# Substitutions in a minibinder against an Escherichia coli VgrG/Pvc8 protein

The target was a contractile injection system protein of the VgrG/Pvc8 family from Escherichia coli.

Target sequence: MTSFKHLSSSQDEARYEVRLEPRMALLTRSRQNAIYQNQTVPQIVEKILRERHQMRGQDFVFNLKNEYPAREQVMQYGEDDLTFVSRLLSEVGIWFRFATDARLKIEVVEFYDDQSG

Starting binder sequence: EDIFEEAERMAEEFERMAEELEALIEENEGGDDAEELEELFDFLIFFFLLFFSLFLRRLKKRRKKEKKD

Folding the sequences together gives this model.
């Protein structure tokens, strides 16, 4: 029995953010105004991760089997990166998991759009 | 199919990694690795929140299918 099972039954993001608030509240208050043109969802997400969080290419891997259309215009308007990225990934059915593959490199994120992973 | 099992596994993995990173940050406070470790911690928190948001969205979609509006 885990806390996020209770999250789904009570289902109130504010309550659970308080439980993890030490650093999580700071991340959710980083509002951005940005326009992304002629980019796919994976491209937009990667750009945010690299620009906002200084991630290197070796810190995440895209294991995507589908092709995604370039969106003419996608707007991030007054949204924090978490909400924006979550909305985009949910729309196209991409998800991820953590992979532990090195002593201090427990932070590799693997993105998937297929149930193979 | 068992999205709850995936979510439980991810939450457990996150908690363990967060605890390890916090301990490493405390051990390396002021050291050369401290900045890198703190960036990794922020990275971990961001993705846990992202996972949680995606899980809630999947859960809501699932409930809509069952109850139909």
């Amino acid at each position: 029995m885990t806390s996020f099972k209770h999250l789904s039954s009570s289902q109130d993001e504010a309550r659970y953010e308080v439980r993890l608030e030490p650093r999580m509240a700071l991340l959710t208050r980083s509002r951005q105004n940005a326009i992304y043109q002629n980019q796919t969802v994976p491209q937009i997400v990667e750009k945010i991760l690299r620009e906002r969080h200084q991630m290197r290419g070796q810190d995440f891997v895209f294991n995507l089997k589908n092709e995604y259309p370039a969106r003419e215009q996608v707007m991030q308007y007054g949204e924090d990166d978490l909400t924006f990225v979550s909305r985009l990934l949910s729309e196209v059915g991409i998800w991820f998991r953590f992979a532990t593959d090195a002593r201090l490199k427990i932070e590799v994120v693997e993105f998937y759009d297929d149930q193979s992973g | 199919e068992d999205i709850f099992e995936e979510a439980e596994r991810m939450a457990e993995e996150f908690e363990r990694m967060a605890e390890e990173l916090e301990a490493l940050i405390e051990e390396n406070e002021g050291g050369d690795d401290a900045e890198e470790l703190e960036e990794l911690f922020d990275f971990l928190i961001f993705f846990f929140l992202l996972f949680f948001s995606l899980f809630l969205r999947r859960l809501k979609k699932r409930r809509k299918k069952e109850k139909k509006d």

All structures and outcomes here were computed by a predictive model, and none was measured in an assay.

## Contacts around target F4 and F98

The first mutant combined E8H and A11I in binder helix 1, where E8 had no stable partner and A11 rested against target F4. Predicted binding was unchanged, and the starting design remained the current lead. H8 only grazed target H6, and I11 lost the F4 contact.

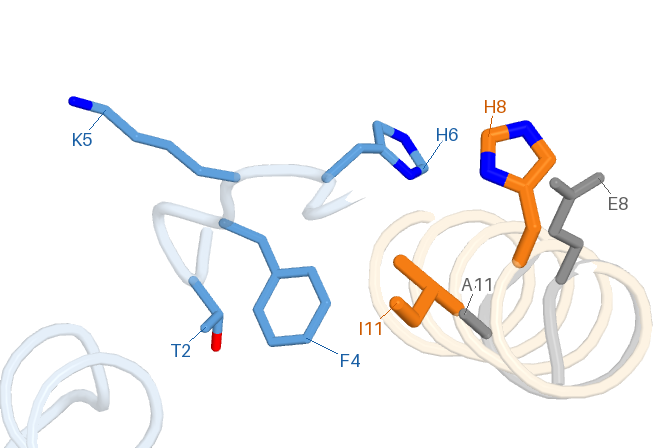
E8H and A11I near target F4 and H6, with old side chains in gray, new ones in orange and target residues in blue. Dashes in these pictures mark polar contacts in a single prediction; a bond that most other predictions lack is treated as absent in the text.

F43L and F47M replaced two aromatics in helix 2. F43 had touched target M55 and V109, while F47 sat among target L49, M55, F96, F98, V109 and F111. The pair was predicted to stabilize the complex and became the current lead. L43 met target H53, M55 and D59, and M47 kept every earlier partner except M55. Flexible methionine may fit this hydrophobic pocket more easily than a rigid ring, although neither substitution was tried alone.

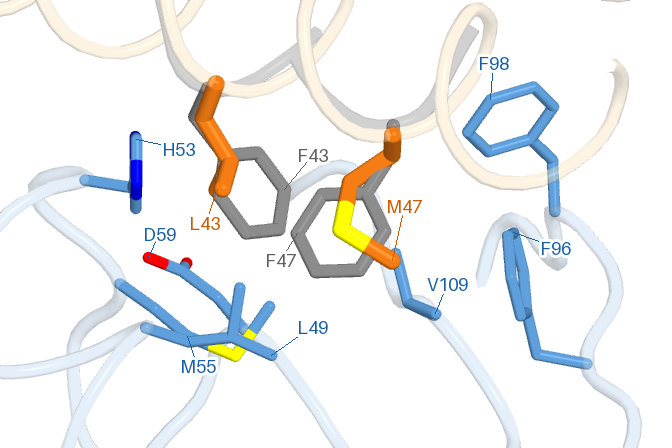
F47M and F43L among target L49, H53, M55, F96, F98 and V109.

E13R and M17I altered helix 1, where both original residues touched target F98 and M17 also reached target E107. Predicted binding was reduced, so neither was kept. R13 added a hydrogen bond to the F98 backbone, but I17 only brushed target T100, and binder I45 lost target M24. The new bond may not have offset the lost packing.

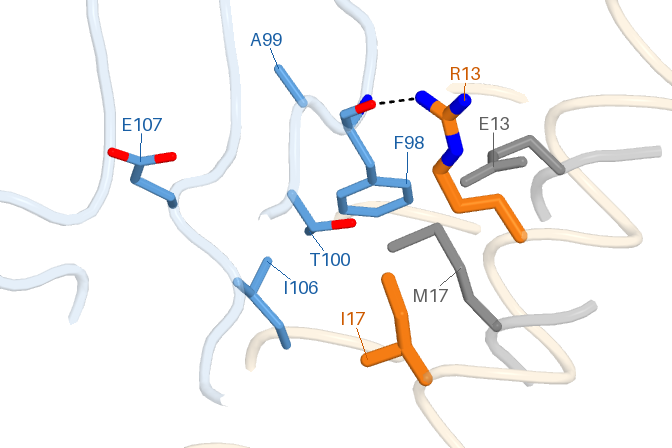
M17I and E13R beside target F98, T100 and E107.

## The central face of helix 2

R16A shortened a helix 1 residue that skimmed target T100, and L44E replaced a leucine lying against target F98. Predicted binding fell sharply, and the mutant was discarded. The binder could no longer be placed reliably. A carboxylate forced against an aromatic surface, away from water, was the likelier cause.

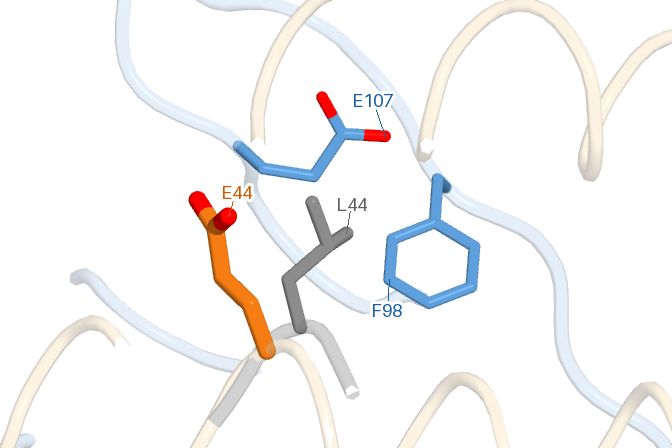
L44E beside target F98 and E107.

The next mutant carried D42Y and F46H. D42 had formed a salt bridge with target R23, and F46 had nestled among target L49, H53, D81 and L82. These substitutions were predicted to destabilize the complex greatly and were dropped. No dependable structure emerged, but losing the ion pair or putting a more polar ring between the target leucines could each have been costly.

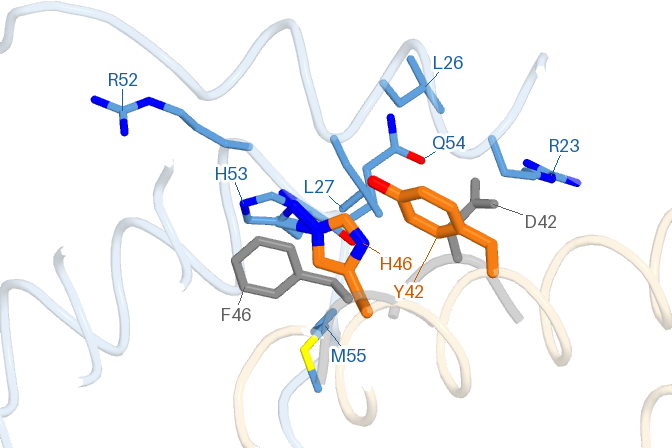
F46H and D42Y near target R23, L27 and H53.

L44W enlarged the residue facing target F98, while R58V shortened one that lay along target W95. Predicted binding was much reduced, leaving the current lead in place. The binding arrangement became uncertain. Tryptophan may have been too bulky for position 44, and valine, a poor helix former, may have added to the cost.

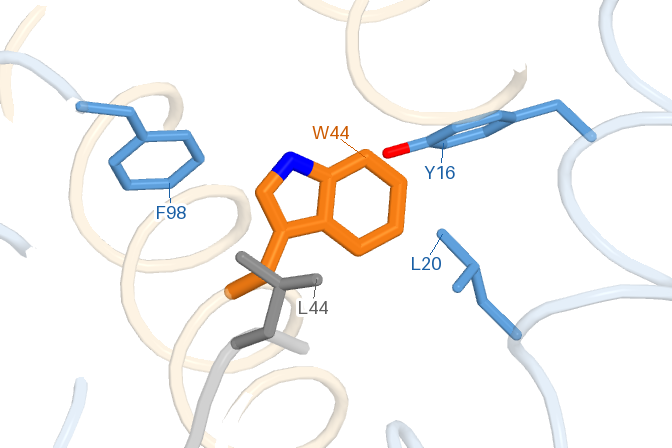
L44W near target Y16, L20 and F98.

F46N was paired with F48Y, changing the ring among target L49, H53, D81 and L82 and another that touched target F4 and F98. The mutant was predicted to destabilize the complex severely and was set aside. Its position on the target was unresolved. Asparagine probably could not replace the nonpolar bulk of F46, though the hydroxyl on Y48 may also have interfered.

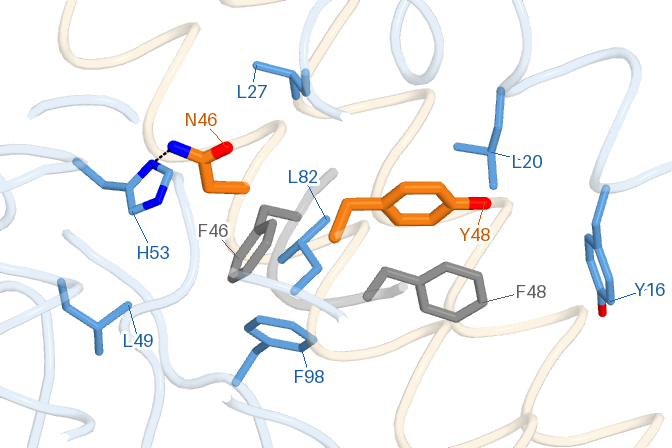
F46N and F48Y among target L49, H53, L82 and F98.

## Target Q54 to D59 and the F96 to F98 strand

E39R reversed a charge next to target Q54, and F51Y added a hydroxyl to the ring on target F96. Predicted binding improved, and this mutant became the current lead. R39 formed a salt bridge with target D59 and a hydrogen bond to the Q54 backbone, despite lying near the positive target R56. Y51 stayed on F96, so the arginine's new bonds seemed the likelier source of the gain. Binder L54 and R58 both left target W95, suggesting that those contacts were dispensable.

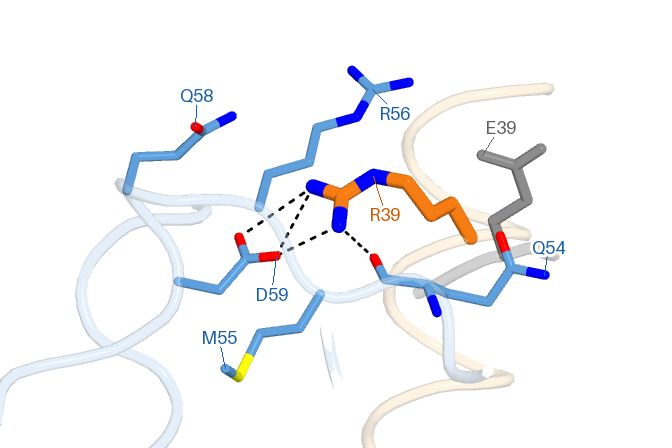
E39R beside target Q54, R56 and D59.

R39D and F46S then replaced the arginine paired with target D59 and the ring beside target L49 and L82. A large reduction in predicted binding followed, and both were rejected. The model found no trustworthy placement. Aspartate would be expected to repel D59, and serine to leave the F46 pocket unfilled. All three polar replacements of F46 had fared badly, though each came with a second substitution.

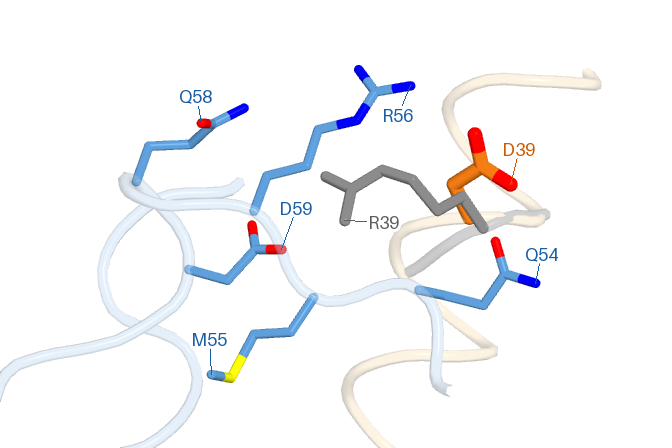
R39D, with the mutant laid onto the earlier design's pose, near target Q54, R56 and D59.

In helix 1, M10I changed a residue spanning target R97 and F98, and E20Y changed one without a lasting target contact. Together they were predicted to destabilize the complex and were not retained. I10 touched only F98, while Y20 just reached target L104. Binder F14 also lost target F98, and binder M47 lost target F111. A branched side chain at position 10 may have seated the helix less well against the strand.

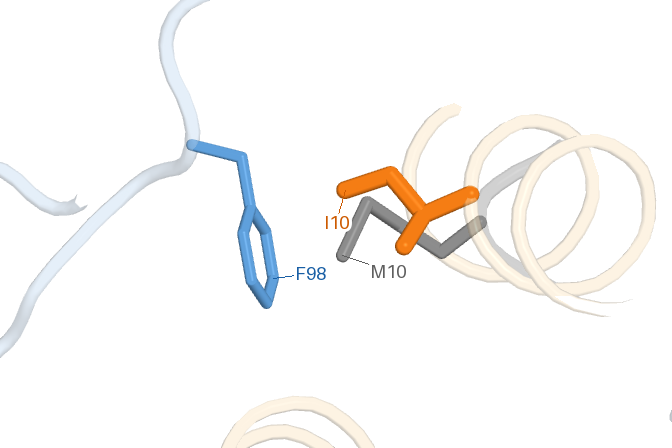
M10I beside target F98, with the old binder laid onto the new pose.

R16K was combined with Y51D. R16 had lightly touched target A99, T100 and D101, and Y51 had rested on target F96. Predicted binding was strongly reduced, and the current lead stood. K16 made no persistent contact, D51 remained against F96, and the binder shifted, pulling its M10 off target R97 and F98. A charge in place of an aromatic ring probably suited the nonpolar F96 poorly.

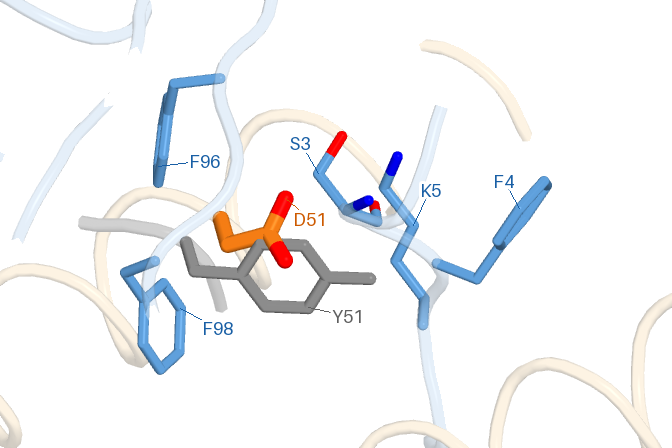
Y51D near target F4, F96 and F98.

M10E placed an acid at the position touching target R97 and F98, and L43F restored the original ring where leucine had met target M55 and D59. The combination was predicted to stabilize the complex and was adopted as the current lead. E10 kept both partners and added a hydrogen bond to the F98 backbone. F43 extended its contacts to target Q54 and V109. Either could have helped, and the result suggested that M47, more than L43, lay behind the earlier gain from that pair.

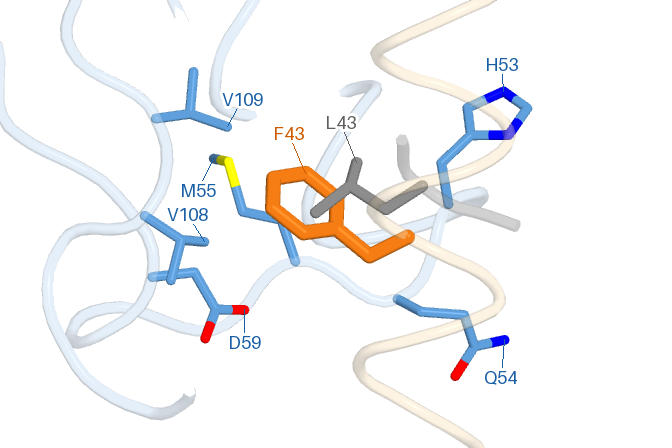
L43F among target Q54, M55, D59 and V109.

L37V shortened a helix 2 residue in marginal contact with target K105, and F43Y modified the ring among target Q54, M55, D59 and V109. Predicted binding dropped steeply, so the mutant was abandoned. No reliable complex was obtained. Since L37 had made so little contact, a poorly accommodated hydroxyl on Y43 was a plausible cause, although valine could also have weakened the helix.

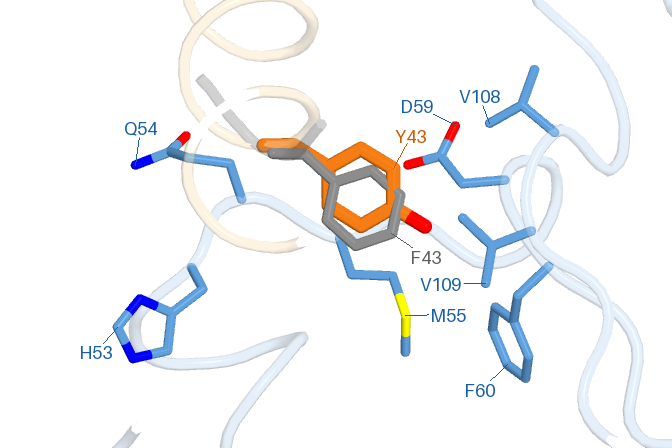
F43Y, with the mutant laid onto the earlier design's pose, among target Q54, M55, D59 and V109.

## The target N-terminus and the flanks of the interface

A11R and S53E introduced a charge into each helix. A11 now only grazed target Y16, and S53 formed a hydrogen bond with target S86. Predicted binding was improved, making this mutant the current lead. R11 lay against target F4, as did binder E8, and E53 exchanged its hydrogen bond for a salt bridge with target R29. Both the longer reach at position 11 and the ion pair may have contributed.

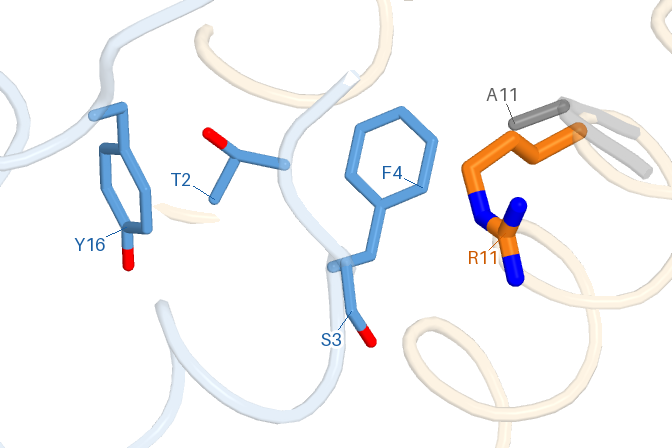
A11R near target T2, S3, F4 and Y16.

F41L and L44F swapped two side chains in helix 2, where F41 had skimmed target R23 and L44 had touched target F98 and V108. The exchange was predicted to destabilize the complex and was not carried forward. L41 had no regular partner, and F44 met target F98, E107 and V109. Binder A7 lost target F4, and binder E8 lost target S3. As with tryptophan, extra bulk at position 44 may have disturbed the fit.

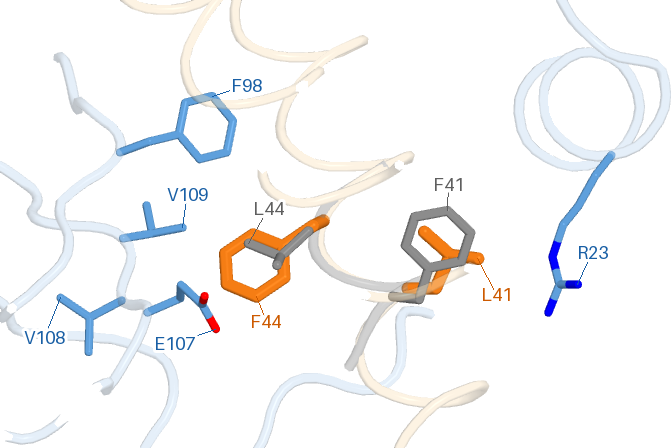
L44F and F41L near target R23, F98, E107 and V109.

M17I was tried again, this time with E19R. M17 now touched target F98, L104 and V108, whereas E19 had no consistent partner. No appreciable change in binding was predicted, and the current lead was kept. I17 moved to target A102, R19 reached target Y16, and binder R16 bonded to the backbone of target T100, while binder E8 lost hydrogen bonds to target S3 and F4. These gains and losses may have cancelled.

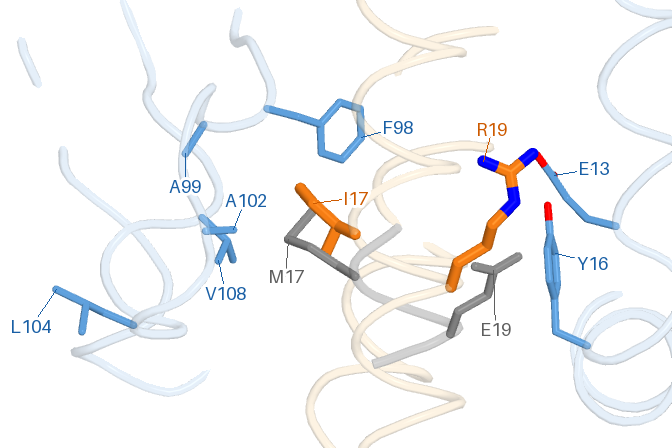
M17I and E19R near target Y16, F98, A102, L104 and V108.

A7S in helix 1 and F55N in helix 2 made polar two residues that both touched target F4. The mutant was predicted to destabilize the complex substantially and was discarded. Neither new residue held a target contact, and binder E8 lost its hydrogen bonds to target S3 and F4. Nonpolar cover for F4 had probably helped hold the target's N-terminus against the binder.

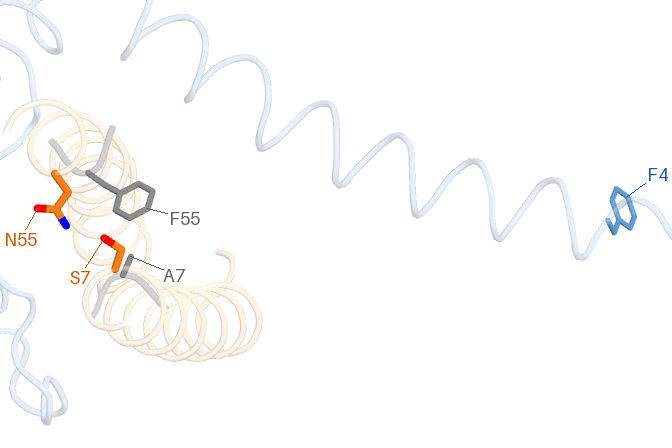
A7S and F55N beside target F4.

## The complete interface

The best design was the lead produced by A11R and S53E. It differed from the start by M10E, A11R, E39R, F47M, F51Y and S53E, and its predicted binding was greatly improved, with a confidently modelled interface.

Final binder sequence: EDIFEEAEREREEFERMAEELEALIEENEGGDDAEELERLFDFLIFMFLLYFELFLRRLKKRRKKEKKD

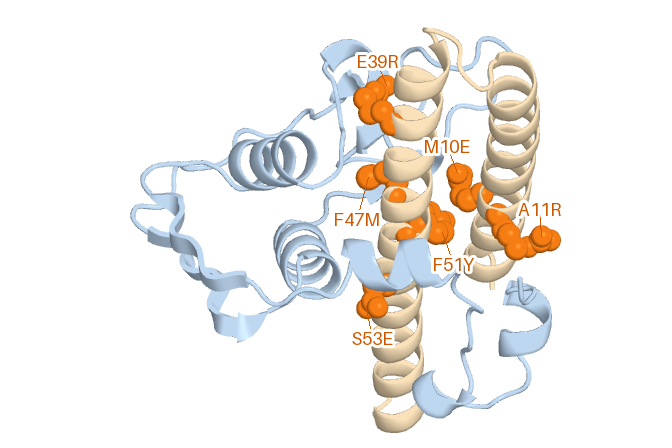
The whole final complex, with the target in pale blue, the binder in pale orange and side chains that differ from the start as orange spheres.

The predictions favored a hydrophobic face on binder helix 2: F43 against target M55 and V109, L44 against target F98, F46 between target L49 and L82, flexible M47 in the pocket lined by target F96, F98 and F111, and an aromatic at position 51 on target F96. Binder L50 and L54, which were never varied, also covered F96. Target F4 appeared to prefer nonpolar neighbors such as binder A7 and F55.

Around this core, the favored designs had long charged side chains with specific partners. Binder R39 paired with target D59, E53 with target R29 and D42 with target R23, while E10 bonded to the backbone of target F98 and R11 lay on target F4.

The predictions argued against acids at binder positions 44 and 51, polar residues at 46, larger rings at 44, tyrosine at 43, and polar residues at 7 and 55 together. Because substitutions were always made in pairs, each of these single-position preferences remained an inference.